# Shaping a minibinder against a Bacillus chemotaxis protein

The target was a chemotaxis signal transduction protein from Bacillus.

Target sequence: MATLGHAVTFMMGNQPYAISLEYIKSIEPFDLIETQEPGSSVILGKSIIRDEEVIVLDLQSFLLDHPFQQTEESRLLYVEAENERFAIAVSAGEVINGHDLKLKEMGLAGNQDNQFVTNVVLLNDQIIPVINPQILFGTFHQIVR

Starting binder sequence: ENPYKKLKKILKEAIAKKLDDDDSEFLEASLKQLEKNPSKGNVKFVIYILQNIFPDFINEDIKEKFYEVIEKLA

Co-folded model of the target and the binder:
């Protein structure tokens, strides 16, 4: 079992999440060039980041029962895994050193919907789910094409 | 009458005595978070977390209690 290492923590709704810093290319201002396409509840729209058109995901809607709502603290988390890139709509977060944080692996039994949450860590008496972008992208690959 | 307090009691009675200190911290953090953010989505997330990190201790009776709480939140 590996440690979390450096990670970005961020908010979706009232729930904190984390992604290992190794997958984070940048944290960008929230800015969309297109809004959600009909027929997809997880895609918020598209943005331009570093001269690339990037699909923006509304993971908040997928994981929680309420959609993403833009605020002044909204950001796009620019994520790369296996030469594919996407952005996640989040509230502003911070970089942490998770080396000494208690970490538990999530099991694999019977889970179909949230396989991209692979671990949980404890930080300041909060349980923080860890998202694996490699699995996340695989989960939504059919939508992104 | 408070469904979150009832669920917390059930989990503490069922599994807390069997956990070491580190696992107990995860359980307590999960219960605190459940009380802080009482929504259908958060309850679903907490049961998902607990059954995957404590699979030997989350049986079908405990899962049913989570689902009862979820139904009351609808």
């Amino acid at each position: 079992m590996a440690t979390l290492g450096h990670a970005v923590t961020f908010m979706m709704g009232n729930q904190p999440y984390a992604i290992s810093l190794e997958y984070i290319k940048s944290i960008e201002p929230f800015d969309l060039i297109e809004t959600q396409e009909p027929g997809s509840s997880v895609i918020l729209g598209k943005s331009i980041i570093r001269d690339e058109e990037v699909i923006v995901l509304d993971l908040q809607s997928f994981l929680l029962d309420h959609p993403f709502q833009q605020t002044e603290e909204s950001r796009l988390l620019y994520v790369e895994a296996e030469n594919e890139r996407f952005a996640i709509a989040v509230s502003a977060g911070e970089v942490i050193n998770g080396h000494d944080l208690k970490l538990k692996e999530m099991g694999l039994a019977g889970n179909q919907d949230n396989q991209f949450v692979t671990n949980v860590v404890l930080l300041n008496d909060q349980i923080i789910p860890v998202i694996n972008p490699q699995i996340l992208f695989g989960t939504f690959h059919q939508i992104v094409r | 009458e408070n469904p979150y307090k009832k669920l917390k009691k059930i989990l503490k009675e069922a599994i807390a005595k069997k956990l070491d200190d580190d696992d107990s911290e995860f359980l307590e953090a999960s219960l605190k978070q459940l009380e802080k953010n009482p929504s259908k989505g958060n309850v679903k997330f907490v049961i998902y977390i607990l059954q995957n990190i404590f699979p030997d201790f989350i049986n079908e009776d405990i899962k049913e209690k989570f689902y009862e709480v979820i139904e009351k939140l609808a």

All structures and binding effects here were computed, not measured, and should be read as predictions.

## 1. E25Y

The predicted interface for E25Y was worse than that of the baseline, the starting design. Glu25, on binder helix 2, had formed a salt bridge with target Lys102 and rested against target Leu122. Tyrosine touched both but carried no charge, which suggested that the ring was a poor trade for the ion pair.

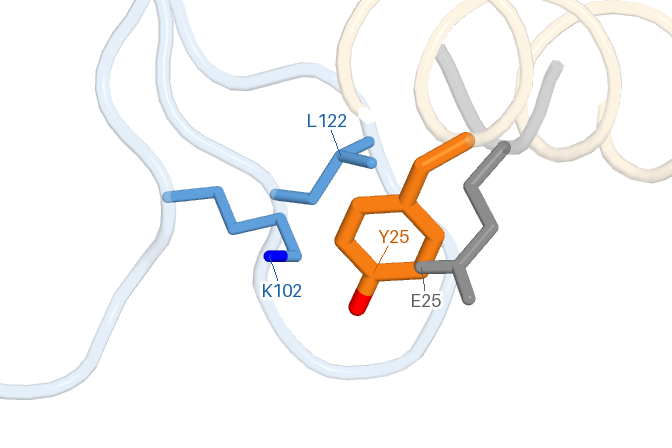
E25Y, with the old side chain in gray, the new one in orange, and target Lys102 and Leu122 in blue. Throughout, dashed lines are the polar contacts of just the one model drawn; some don't hold up in repeat predictions, and the text doesn't count them.

## 2. I53A

After I53A, the binder was predicted to bind more loosely. Ile53, on binder helix 3, had lain against target Lys104, and alanine still reached that residue. Lysine has a long hydrocarbon stem beneath its charge, and a lone methyl group probably covered it less well.

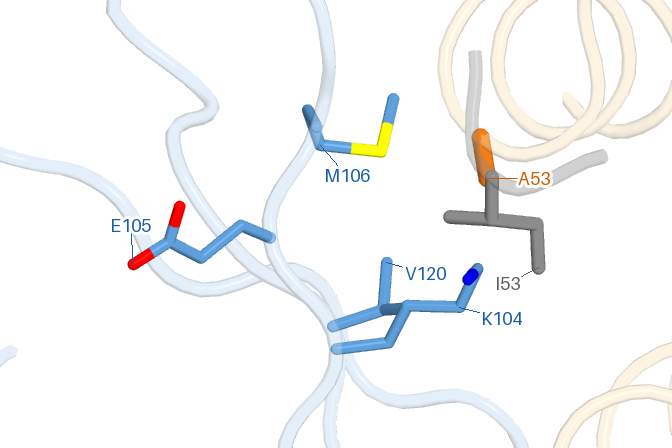
I53A beside target Lys104, Glu105, Met106 and Val120.

## 3. Q33K

Relative to the baseline, Q33K strengthened the modelled association and was carried forward. Gln33, on binder helix 2, had hydrogen-bonded to target Gln15 and the backbone of target Ile127, and also leaned on Ile127. Lysine kept only the bond to Gln15.

Elsewhere, binder Glu25, Phe45 and Ile49 gained packing against target Lys102, Gln15 and Ile127, respectively, while binder Tyr48 lost its bond to the backbone of target Asn114. Better packing by these other residues may have outweighed the lost bonds.

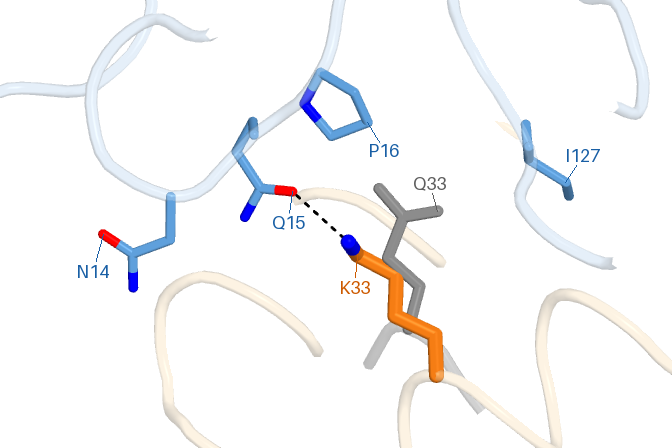
Q33K with target Asn14, Gln15, Pro16 and Ile127.

## 4. F26I

The computed interface for F26I fell below that of the baseline. Phe26, on binder helix 2, had spanned target Lys102, Lys104, Val120, Val121, Leu122 and Ile127. Isoleucine reached only Lys104, and binder Glu25 also lost its salt bridge to target Lys102. The shorter, branched side chain apparently could not cover this largely hydrophobic patch as a ring did.

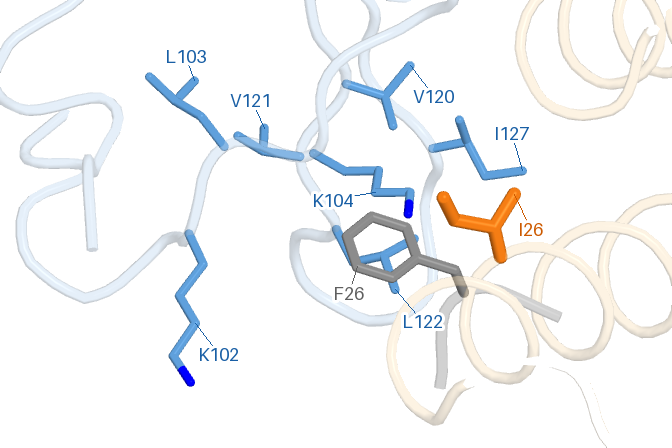
F26I facing target Lys102, Lys104, Val120, Val121, Leu122 and Ile127.

## 5. S30I

After S30I, the binder was expected to bind far more loosely. Ser30, on binder helix 2, had only grazed target Ile127, whereas isoleucine packed against it. That gain did not explain the result. One possibility was that the space was too tight for a bulky side chain.

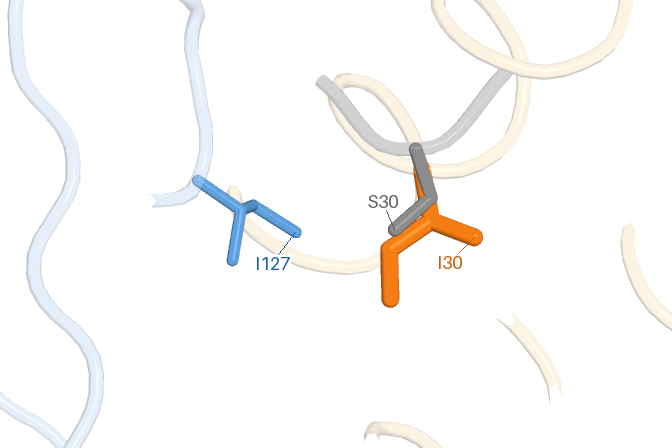
S30I next to target Ile127.

## 6. A29P

Compared with the baseline, A29P greatly weakened the predicted association. Ala29, on binder helix 2, had sat against target Ile127, but the variant could not be placed reliably on the target, so its contacts were unknown. Proline lacks the amide hydrogen that bonds one helical turn to the next, and it may have distorted the helix.

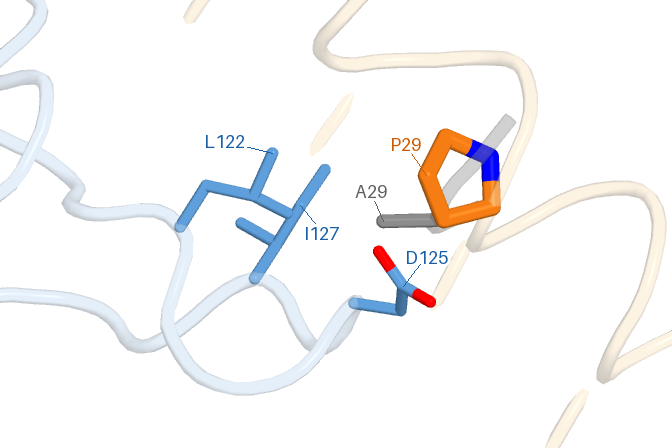
A29P near target Leu122, Asp125 and Ile127.

## 7. F26Y

The predicted interface for F26Y was better than that of the baseline, and the replacement joined Q33K. Binder Tyr26 kept the ring's contacts with target Lys104, Val120, Val121, Leu122 and Ile127, and added a hydrogen bond to the Val120 backbone.

Binder positions 22, 25 and 26 all lost contacts with target Lys102, including the Glu25 salt bridge. A hydroxyl that anchored the ring to the target backbone was plausibly worth more than those contacts.

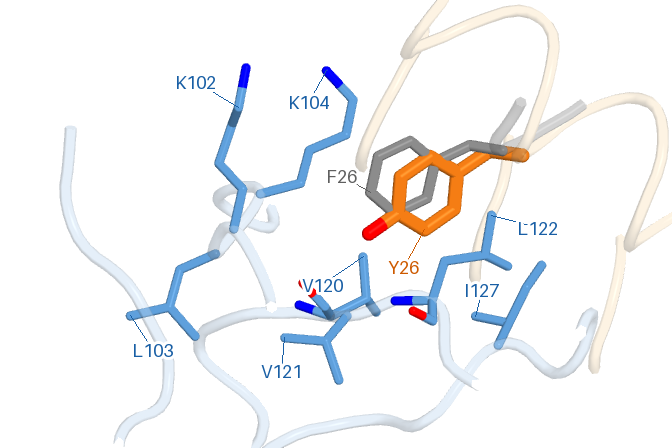
F26Y among target Lys102, Lys104, Val120, Val121, Leu122 and Ile127.

## 8. P55R

With P55R, the modelled binding became much looser. Pro55, in a binder loop, had made no lasting contact with the target, and arginine only brushed target Gly107 and Leu108. Nearby, binder Asn52 lost a hydrogen bond to the backbone of target Ala109. Proline restricts backbone motion, so it may have helped by holding this loop in shape.

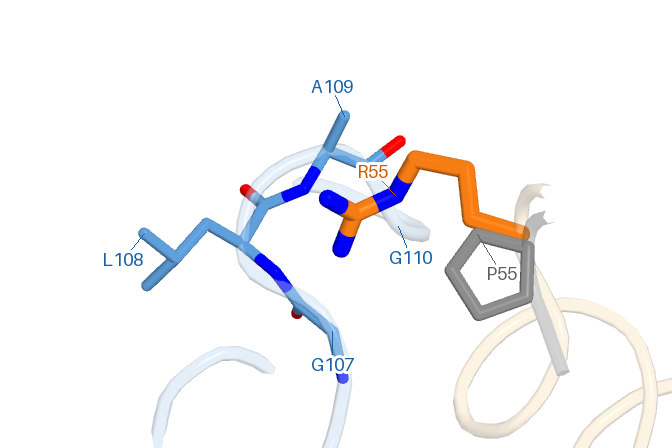
P55R alongside target Gly107, Leu108, Ala109 and Gly110.

## 9. I53A

Relative to the Q33K/F26Y baseline, I53A weakened the computed association. Both side chains again touched target Lys104. Binder Asn42 gained a hydrogen bond to target Gln15, while binder Phe45 came away from target Ile127. The repeated result supported the idea that position 53 needed more bulk than alanine offered.

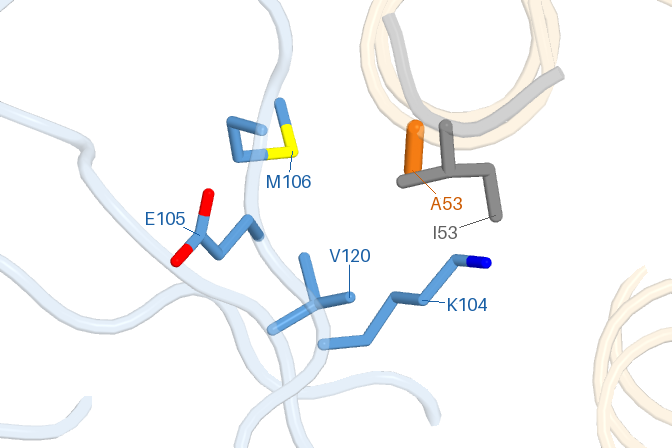
I53A with target Lys104, Glu105, Met106 and Val120.

## 10. K32D

The modelled interface for K32D was poorer than that of the baseline. Lys32, on binder helix 2, had formed a salt bridge with target Asp125, whereas aspartate found no stable partner. Binder Phe45 and Asn52 also lost contacts with target Ile127 and Ala109, respectively. The broken ion pair was the likeliest cause, perhaps compounded by repulsion between like charges.

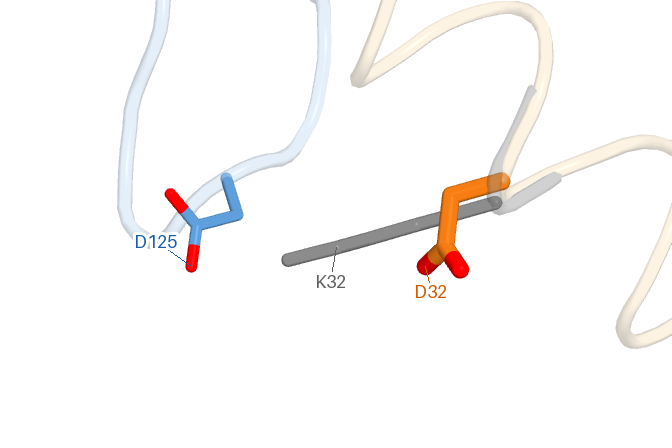
K32D opposite target Asp125.

## 11. Y26M

After Y26M, the binder was predicted to hold the target far more loosely. Methionine still touched target Val120, Val121 and Leu122, but gave up Lys104, Ile127 and the bond to the Val120 backbone. A flexible hydrophobic chain seemed unable to stand in for a flat ring bearing a hydroxyl.

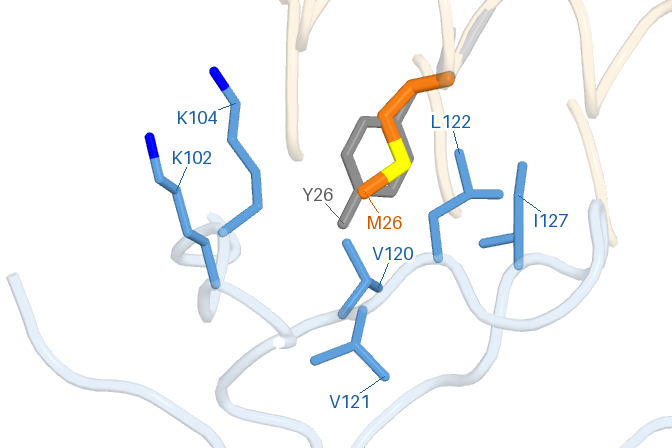
Y26M facing target Lys104, Val120, Val121, Leu122 and Ile127.

## 12. G41D

Against the baseline, G41D strengthened the predicted association, making Q33K/F26Y/G41D the new baseline. Gly41, on binder helix 3, had lacked any consistent target contact. Aspartate rested against target His66 and hydrogen-bonded to it. Binder Asn42 also gained a bond to target Gln15, although binder Phe45 left target Ile127. A carboxylate readily accepts a hydrogen bond from histidine, and this added anchor probably accounted for the gain.

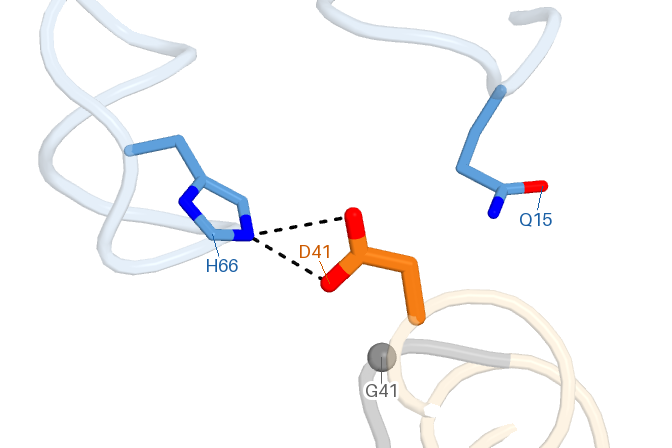
G41D with target Gln15 and His66.

## 13. S30L

The computed interface for S30L was worse than that of the baseline. Leucine pressed against target Ile127, which binder Ser30 had hardly reached. Neighbouring contacts shifted both ways: binder Tyr26 gained a bond to the backbone of target Leu122, for instance, while binder Asn42 lost its bond to target Gln15 and binder Ile49 left target Val120. As with isoleucine, extra bulk may have disturbed the surrounding fit.

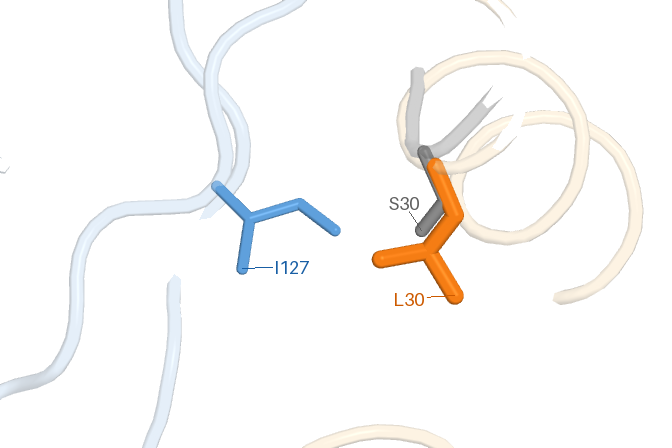
S30L beside target Ile127.

## 14. I47L

After I47L, the binder was expected to bind about as before, and the replacement was not kept. Neither side chain at this position on binder helix 3 engaged the target steadily, which probably made the conservative swap easy to tolerate. A salt bridge appeared between binder Asp22 and target Lys102 without evident benefit.

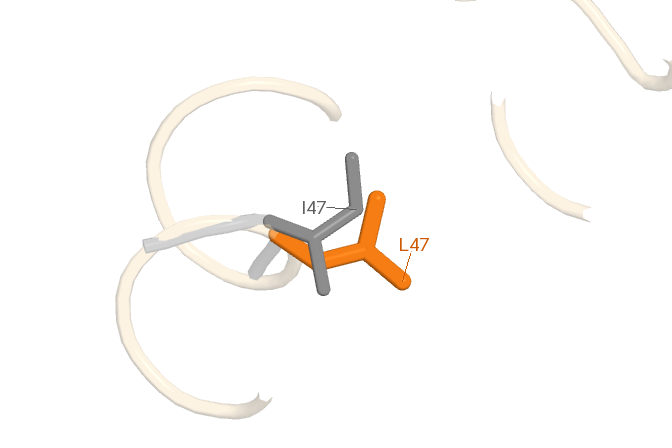
I47L, with no target residue near enough to be drawn.

## 15. P55R

Relative to the baseline that now carried Asp41, P55R sharply weakened the modelled association. Unlike proline, arginine settled against target Ala109, but binder Ile49 lost target Val120 and binder Phe54 lost target Lys104. Gains at binder Tyr26 and Phe45 did not compensate. Both P55R variants disturbed nearby residues, consistent with a structural role for the proline.

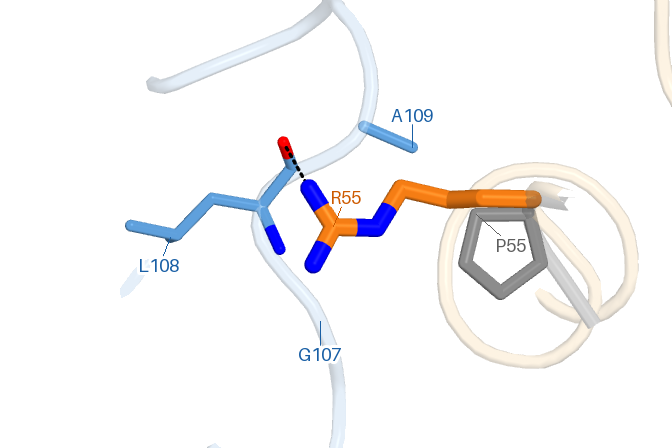
P55R near target Gly107, Leu108 and Ala109.

## 16. Y26L

The predicted interface for Y26L was far worse than that of the baseline. Of the broad patch under binder Tyr26, leucine reached only target Ile127, and the bond to the backbone of target Val120 disappeared. Binder Phe54 also lost target Lys104. Together with isoleucine and methionine, leucine suggested that hydrophobicity without a ring was not enough here.

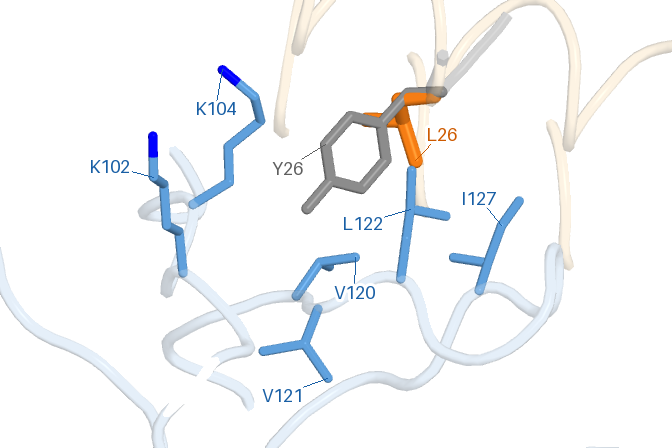
Y26L among target Lys104, Val120, Val121, Leu122 and Ile127.

## 17. D41N

Following D41N, the computed binding was looser. Asparagine lost both the hydrogen bond and the packing that binder Asp41 had made with target His66, and merely skimmed target Gln15 and Leu64. Because the two side chains are nearly the same size, the comparison pointed to the charged carboxylate as the useful feature.

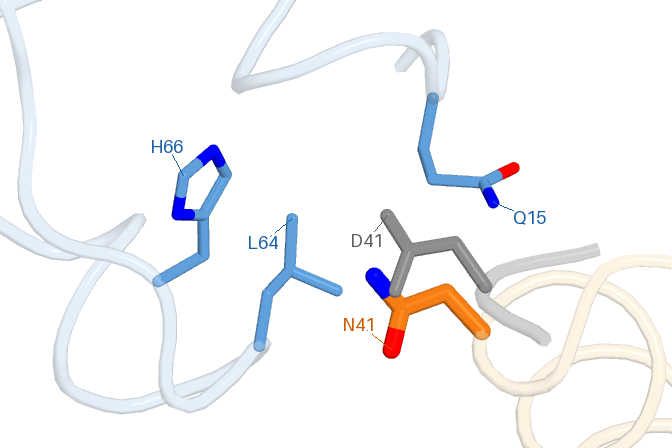
D41N with target Gln15, Leu64 and His66.

## 18. K32A

Compared with the baseline, K32A weakened the predicted association. Alanine lost the salt bridge from binder Lys32 to target Asp125, and a new one between binder Asp22 and target Lys102 did not make up for it. Since alanine is neutral, losing the ion pair appeared costly even without the repulsion possible in K32D.

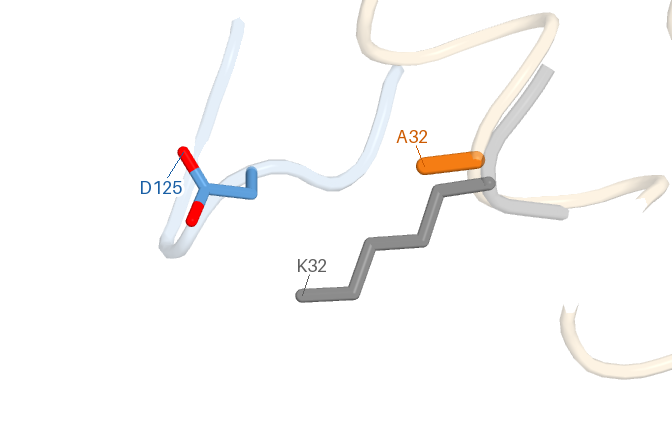
K32A opposite target Asp125.

## 19. N52V

The modelled interface for N52V was much poorer than that of the baseline. Asn52, on binder helix 3, had lain against target Met106 and shared a backbone-to-backbone hydrogen bond with target Gly107. Valine kept only the Met106 contact, while binder Ile49 and Phe54 lost target Val120 and Lys104, respectively. Valine branches close to the main chain and may have disfavoured the backbone geometry that the bond required.

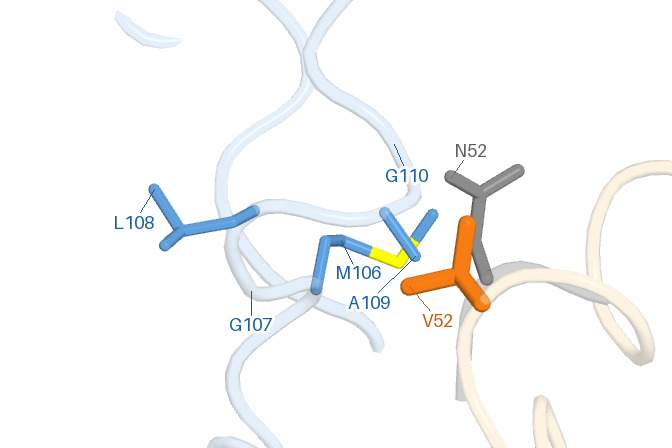
N52V alongside target Met106, Gly107, Leu108, Ala109 and Gly110.

## The resulting design

The best design was Q33K/F26Y/G41D. It was predicted to bind far better than the starting design, and its interface was modelled with confidence.

Final binder sequence: ENPYKKLKKILKEAIAKKLDDDDSEYLEASLKKLEKNPSKDNVKFVIYILQNIFPDFINEDIKEKFYEVIEKLA

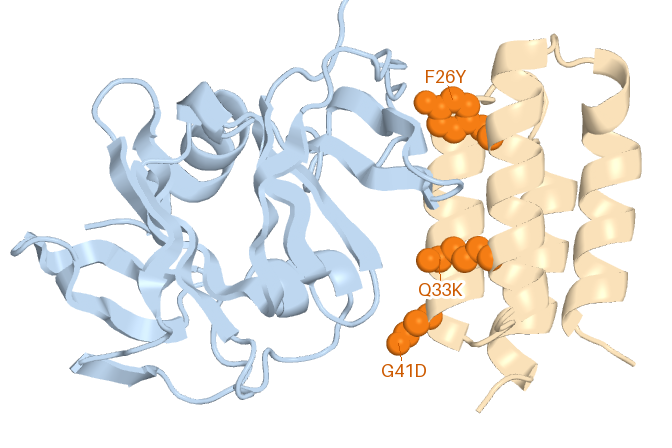
The whole final complex, with the target in pale blue, the binder in pale orange, and the Q33K/F26Y/G41D side chains as orange spheres.

## What this target wanted from a binder

On binder helix 2, the predictions favored an aromatic ring at position 26, best supplied by tyrosine, which covered target Lys104, Val120, Val121, Leu122 and Ile127 and bonded to the Val120 backbone. They also favored a small residue at 30, lysine at 32 opposite target Asp125, and lysine over glutamine at 33 near target Gln15.

On binder helix 3 and the following loop, they favored aspartate at 41 for target His66, asparagine at 52 beside target Met106 and Gly107, the bulk of isoleucine at 53 against target Lys104, and proline at 55. Binder Phe45, Tyr48 and Ile49 added packing across target Met106, Val120, Ile127 and Pro129, binder Asp23 and Phe54 met target Lys104, and binder Asn42 bonded to target Gln15, although no variant tested those positions.

The predictions weighed most heavily against nonaromatic side chains at binder position 26, proline at 29, isoleucine at 30, valine at 52 and arginine at 55. They also disfavored tyrosine at 25, leucine at 30, alanine at 53, and removal of the positive charge at 32 or the negative charge at 41.